# Fitting a minibinder to a Bacteroidales antitoxin

A surface that mixes hydrophobic side chains, aromatic rings and charges poses a chemical problem: a binder must cover the nonpolar parts without stranding polar groups away from water. The target here, a ribbon-helix-helix domain antitoxin protein from Bacteroidales, presented such a site, built mostly from helices.

Target sequence: MSAKITQDNLYMLLPLKIGWLAPWLSEDKGISLTEAIKRIYRSKLYKKLSTESTQYWHLGPVDLYNELKKEF

Starting minibinder, 83 residues: SKEIFQLLFELLKEVKNDEELSPLQLAEYMLTLANILKRKNSEDFLDKIIKKFEKLQKKVHNGDISDKAEVVREIRKIIKEFQ

The two are predicted to dock like this:
Amino acid sequence: MSAKITQDNLYMLLPLKIGWLAPWLSEDKGISLTEAIKRIYRSKLYKKLSTESTQYWHLGPVDLYNELKKEF
Amino acid sequence: SKEIFQLLFELLKEVKNDEELSPLQLAEYMLTLANILKRKNSEDFLDKIIKKFEKLQKKVHNGDISDKAEVVREIRKIIKEFQ
């Protein structure tokens, strides 16, 4: 576990984590990769993932994707 | 390859006029796509694009750049540097 994730530096992790989710969503929903990226950044999951206190940034890709699927 | 640059410009075209996106979110979208493309392609120029997008993301995060139009111009400039 990274020892220094704070609300101020969490933004650095988000493109990598979303990078795992977007191709999966694209294939699952039959939408373009760019559309998948847009949908993730507008999702309730993104709001939680981008908020340090939710601890969602600790979750692995499978858990994050299962949460994302609930919205689509 | 040509497909890589096509995807980068496609996303930029789709997000540059989206009024709901902050300047930071726009930079994050582009960096997300670059990370995905690097994972699928072992091109060294993608590492350089990623590093420049990361620096841009930091500038926007810190408030050094707050104008979305400036973020778009910087992104386009970075992509064209390696095209």
């Amino acid at each position: 576990m990274s020892a220094k994730i704070t609300q101020d530096n969490l933004y650095m992790l988000l493109p990598l984590k979303i990078g795992w989710l977007a191709p999966w969503l694209s294939e699952d929903k039959g939408i373009s990769l760019t559309e998948a990226i847009k949908r993730i950044y507008r999702s309730k999951l993104y709001k939680k993932l981008s908020t340090e206190s939710t601890q969602y940034w600790h979750l692995g890709p499978v858990d994050l994707y299962n949460e994302l699927k609930k919205e689509f | 390859s040509k497909e890589i640059f096509q995807l980068l410009f496609e996303l930029l075209k789709e997000v540059k006029n989206d009024e709901e996106l902050s300047p930071l979110q726009l930079a994050e979208y582009m960096l997300t796509l670059a990370n995905i493309l690097k994972r699928k392609n072992s091109e060294d120029f993608l590492d350089k694009i990623i590093k420049k997008f990361e620096k841009l993301q930091k500038k926007v995060h810190n408030g050094d750049i707050s104008d979305k139009a400036e973020v778009v111009r910087e992104i386009r400039k970075i992509i064209k540097e390696f095209q």

All structures and binding effects described here came from calculation rather than experiment. The binder's second helix initially supplied most of the interface, supported by the first and third. Each mutant was compared with the parent sequence, meaning the best design up to that point. Mutations always refer to the binder.

## E19P and Q25L

With E19P and Q25L, predicted affinity increased. On helix 2, Q25 had only grazed target Y41, whereas leucine packed against it, plausibly because a nonpolar side chain suits an aromatic ring. Loop position 19 made no lasting contact before or after, although proline might have helped by stiffening the loop. Both mutations were carried forward.

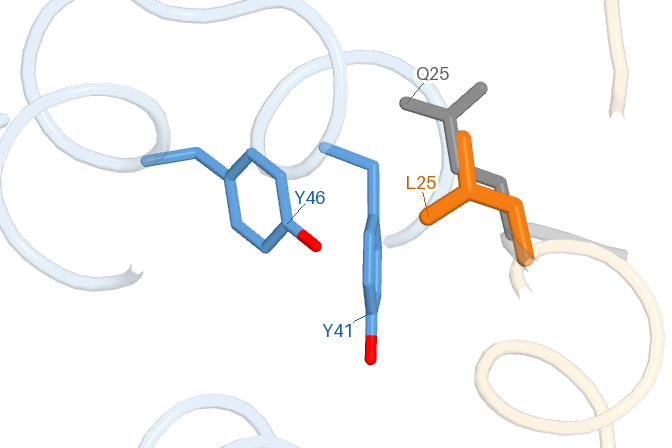
Q25L beside target Y41 and Y46, with the old side chain gray, the new one orange and target residues blue. Only one of the repeated predictions is pictured each time, with dashes for its possible hydrogen bonds; some don't hold up in repeat predictions, and the text doesn't count them.

## L33F and R39G

Combining L33F with R39G weakened the modelled interaction, and the parent sequence stayed. Phenylalanine touched target L33 and I37, just as leucine had. Farther along helix 2, R39 had hydrogen-bonded to the backbone of target L16 and G19 and rested against W20. Glycine gave up these contacts, and its flexibility may also have loosened the helix.

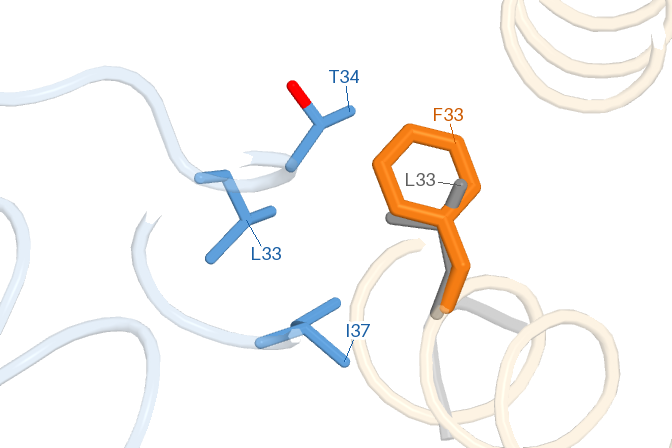
L33F with target L33, T34 and I37.

## L11F, E28F and I36V

The mutant carrying L11F, E28F and I36V had much weaker predicted binding and was discarded. In the parent, L11 touched target T34, E28 packed against target Y41 and hydrogen-bonded to Y46, and I36 covered target G19, P23, L33 and I37. The mutant could not be placed reliably, so its contacts and the cause of the decline remained unknown.

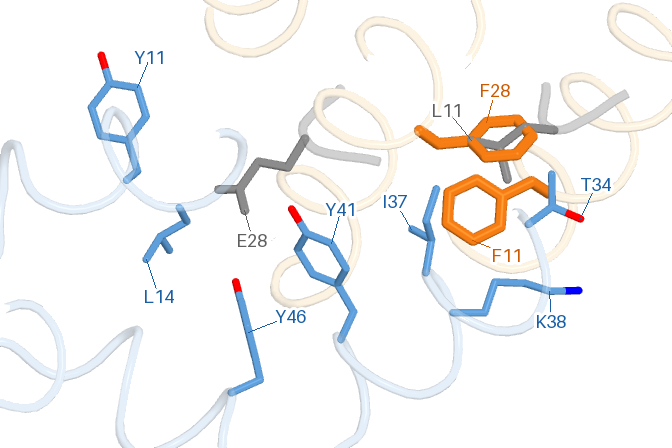
E28F and L11F overlaid on the parent's pose, with target Y11, L14, T34, I37, K38, Y41 and Y46.

## L31F and R39E

L31F with R39E was predicted to be severely damaging, and neither was kept. Position 31 on helix 2 still met target P15, but glutamate lost all of arginine's contacts. A carboxylate cannot donate hydrogen bonds to backbone carbonyls and may have been repelled by them, though the bulkier F31 could also have contributed.

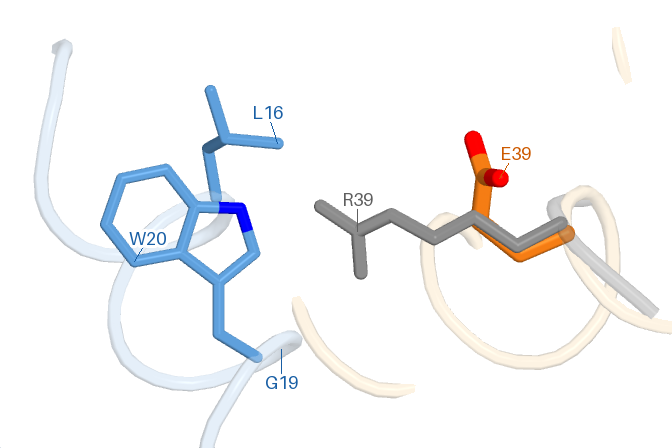
R39E with target L16, G19 and W20.

## Y29F and L31F

Predicted affinity decreased sharply with Y29F and L31F, leaving the parent sequence in place. Y29 had lain against target I37, K38 and Y41, and L31 against target P15, but no trustworthy arrangement emerged for the mutant. L31F had now appeared in two large declines, which cast suspicion on it without isolating it.

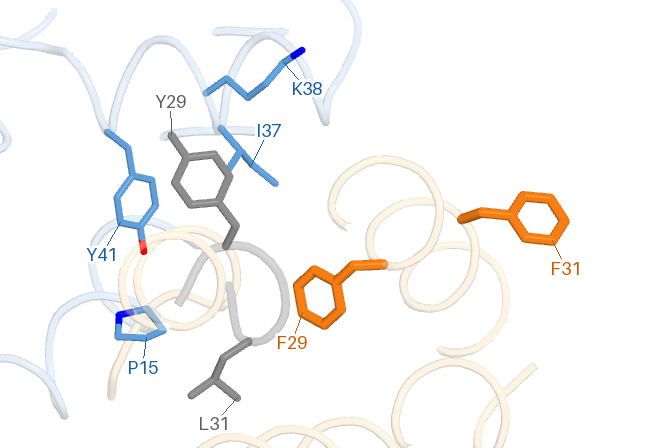
Y29F and L31F overlaid on the parent's pose, with target P15, I37, K38 and Y41.

## Y29L and Q57Y

The predicted effect of Y29L and Q57Y was positive, and both entered the parent sequence. Leucine still reached target I37 and Y41, though not K38, so position 29 apparently needed no ring. On helix 3, Q57 had only packed against target Y11. Tyrosine kept that contact, hydrogen-bonded to the Y11 backbone and extended to target P15. This broader coverage may have outweighed losses elsewhere, including the hydrogen bond from binder H61 to target D8.

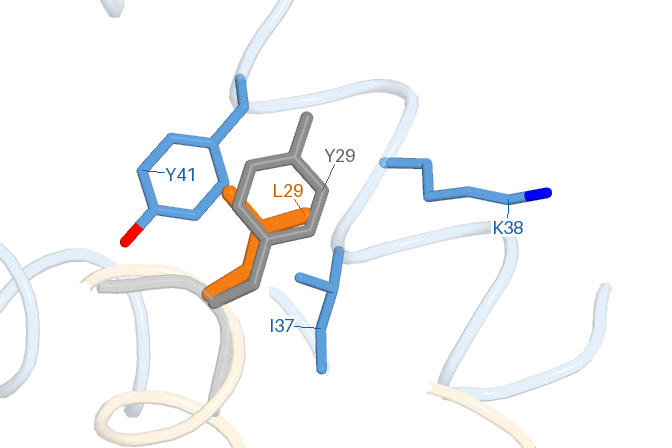
Y29L with target I37, K38 and Y41.

## L11A, N35Y and S42G

L11A, N35Y and S42G together strengthened the modelled interaction, and all were retained. N35 on helix 2 had scarcely reached target P15 and L16, whereas tyrosine settled against both, a plausible gain in nonpolar packing. A11 largely withdrew from target T34, and loop position 42 stayed out of steady contact. Elsewhere, binder D18 and L21 engaged target K38, while hydrogen bonds to target T34 and Y41 disappeared.

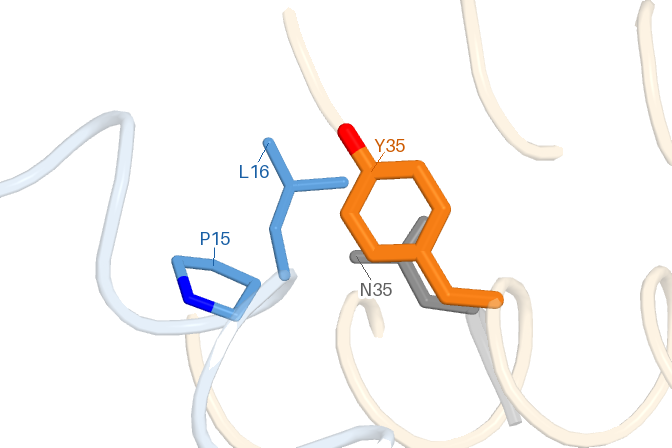
N35Y with target P15 and L16.

## A11L, L25M and K58N

A11L, L25M and K58N were predicted to be tolerated, with no clear gain, and were not adopted. L11 packed against target T34 and I37, and N58 hydrogen-bonded to target Y11, which lysine had only brushed. M25 kept leucine's contact with target Y46 but lost those with Y41. Gains and losses may have cancelled.

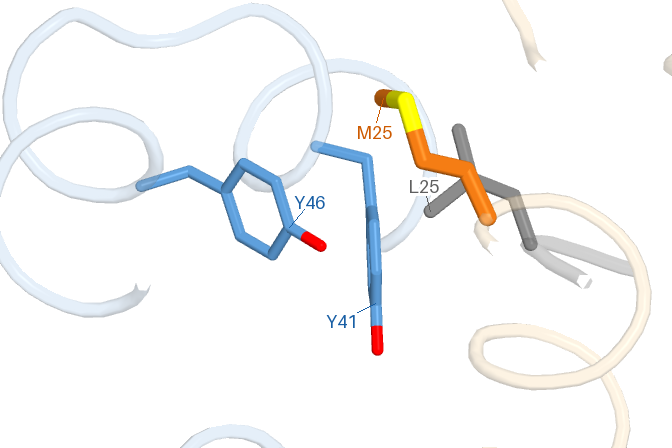
L25M with target Y41 and Y46.

## E20M, L25V and R39P

Predicted binding was weaker with E20M, L25V and R39P, so the parent sequence stood. Methionine removed a salt bridge from the binder's loop to target R42. The shorter valine still touched target Y41 but lost Y46 and the backbone hydrogen bond to Y41. Proline abolished arginine's contacts and may have distorted helix 2. Any of these could have mattered.

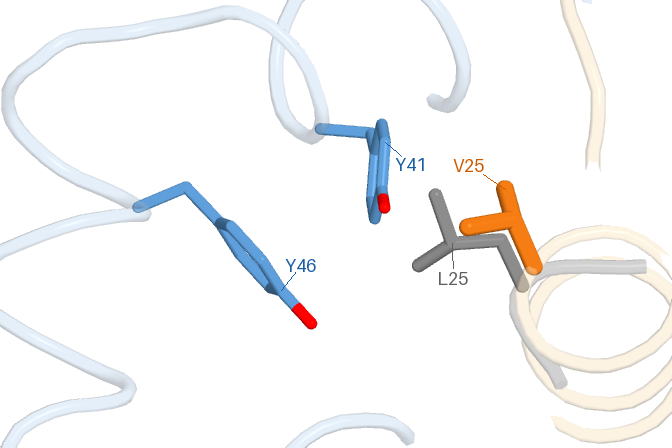
L25V with target Y41 and Y46.

## E14D, E28L and R39T

For E14D, E28L and R39T, the predicted effect was strongly negative, and the set was dropped. In the parent, E14 formed a salt bridge with target K38, R39 bonded to the target backbone, and E28 touched target L14, P15, Y41 and Y46. Leucine could not reproduce the E28 hydrogen bond to target Y46, but without a dependable model of the complex, that explanation remained tentative.

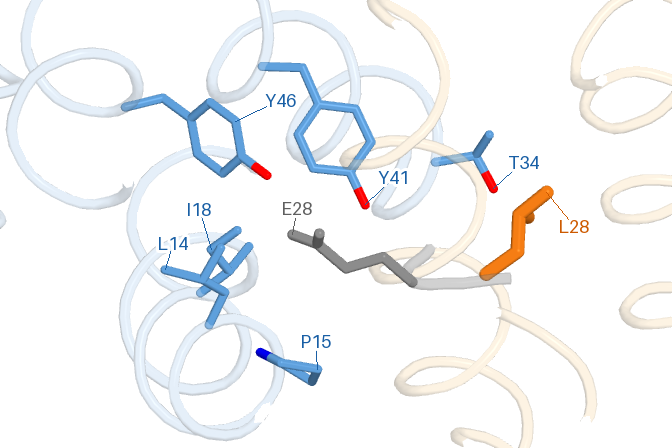
E28L overlaid on the parent's pose, with target L14, P15, I18, T34, Y41 and Y46.

## V15L and H61N

V15L plus H61N greatly decreased predicted affinity and was set aside. On helix 1, leucine packed against target T34 and K38, where valine had merely skimmed T34. N61 touched target Y11, as histidine had. These direct contacts did not explain the decline. However, binder E14, E20 and L21 lost contacts with target T34, R42 and K38 respectively, hinting that the larger leucine displaced its neighbors.

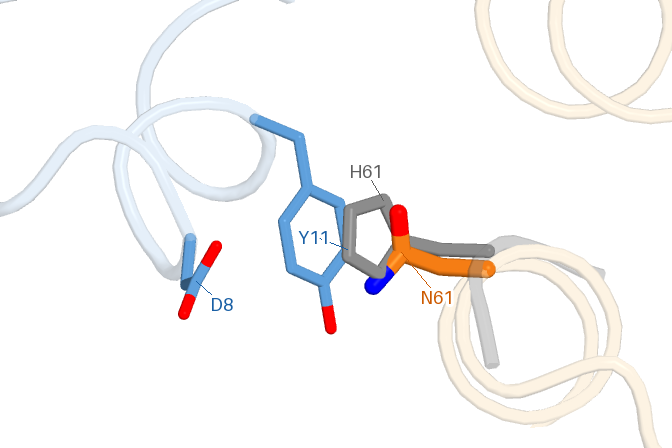
H61N with target D8 and Y11.

## E28W and Y57F

The modelled interaction became far weaker with E28W and Y57F, and the parent sequence was kept. Tryptophan reached target I18 and I37 but lost L14 and the hydrogen bond to Y46. Phenylalanine, lacking tyrosine's hydroxyl, lost the bond to the target Y11 backbone, along with the P15 contact. Extra nonpolar bulk seemed a poor substitute for well-placed polar groups.

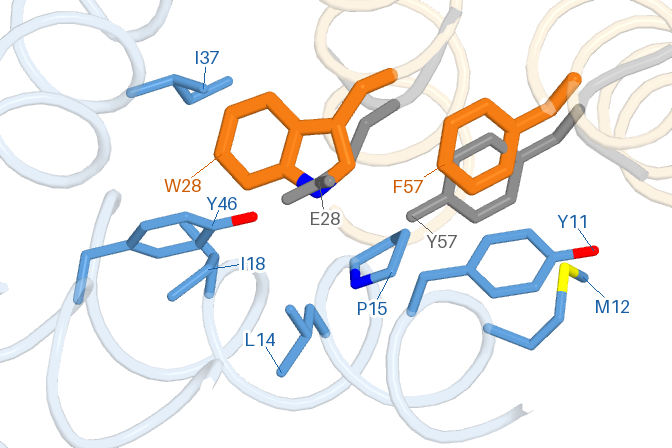
E28W and Y57F with target Y11, M12, L14, P15, I18, I37 and Y46.

## R39H and H61Y

R39H and H61Y left predicted binding about the same and were not carried forward. Histidine kept none of the R39 contacts, while Y61 preserved packing against target Y11. Either tyrosine compensated, or arginine's contacts mattered less than the earlier mutants had suggested.

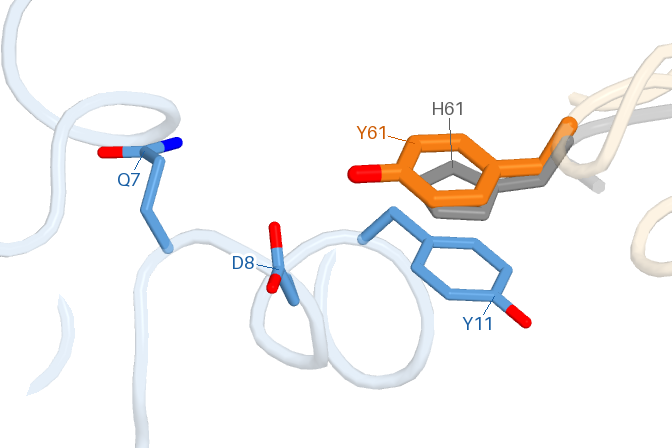
H61Y with target Q7, D8 and Y11.

## E14T and K38R

The predicted effect of E14T with K38R was neutral, so the parent sequence remained. Threonine gave up the salt bridge to target K38 and most contact with T34, but also removed a negative charge near target E35, perhaps an even trade. Binder position 38 had no stable partner on the target as either lysine or arginine.

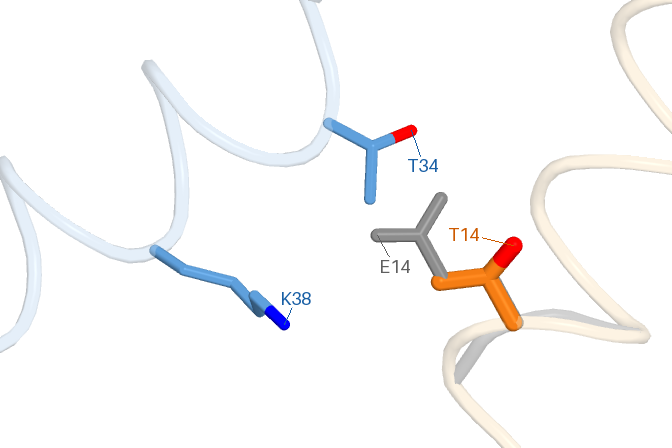
E14T with target T34 and K38.

## L7I and K38R

Predicted affinity was essentially unchanged by L7I and K38R, and neither was adopted. Both were conservative swaps at positions without persistent target contact, consistent with the outcome, although binder L33 lost its packing against target I37.

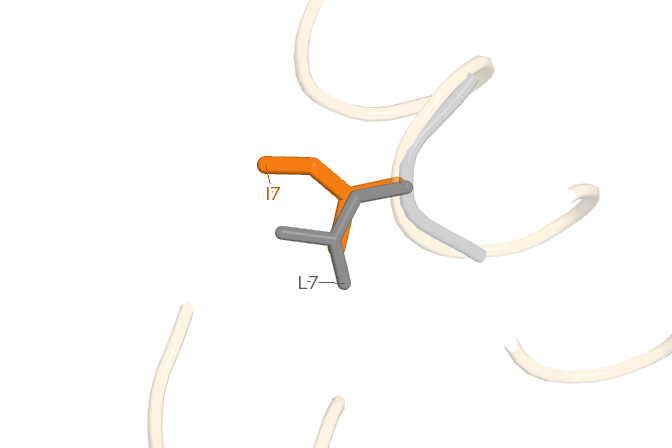
L7I, with no target residue near enough to draw.

## T32N and H61I

T32N and H61I were predicted to be highly damaging and were rejected. T32 on helix 2 had nestled against target P15, I18 and I37. Asparagine lost I37 and gained a hydrogen bond to target Y41, while binder L25 and E28 shed contacts. I61 still touched target Y11. The new hydrogen bond apparently could not offset disturbed packing, the loss of histidine's ring, or both.

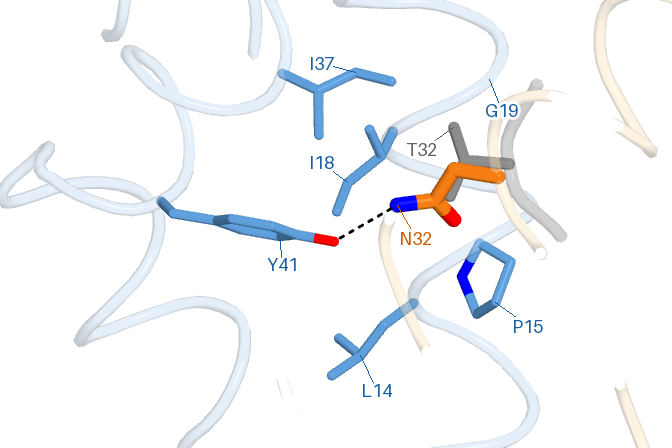
T32N with target L14, P15, I18, G19, I37 and Y41.

## The resulting design

The best design arose when L11A, N35Y and S42G joined E19P, Q25L, Y29L and Q57Y. Its predicted binding was far stronger than that of the starting design, and its interface was modelled with confidence.

Final sequence: SKEIFQLLFEALKEVKNDPELSPLLLAELMLTLAYILKRKNGEDFLDKIIKKFEKLYKKVHNGDISDKAEVVREIRKIIKEFQ

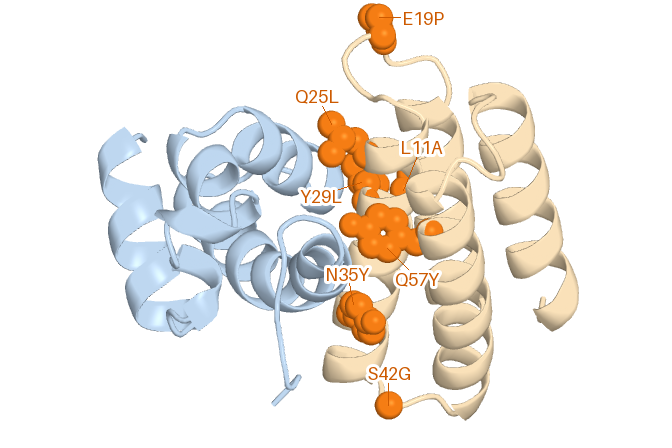
The whole final complex, with the target pale blue, the binder pale orange and side chains that differ from the start as orange spheres.

## What this target wants from a binder

Because mutations always came in groups, individual preferences are inferences. The predictions favored a largely nonpolar face on helix 2: leucines at 25 and 29 against target Y41, tyrosine at 35 over target P15 and L16, and L31, T32, L33 and I36 completing the packing. They also favored side chains that both packed and hydrogen-bonded, namely E28 toward target Y46 and Y57 toward the target Y11 backbone. A ring at 61 appeared to suit target Y11, and acidic loop residues at 18 and 20 complemented target K38 and R42. Arginine at 39 reached the target backbone, though histidine was tolerated alongside H61Y.

The predictions disfavored combinations containing hydrophobic replacements for E28, phenylalanine at 31 or 57, asparagine at 32, leucine at 15, a nonaromatic residue at 61, or glycine, proline, glutamate or threonine at 39. Overall, they favored extending nonpolar coverage while preserving the polar groups at 28 and 57.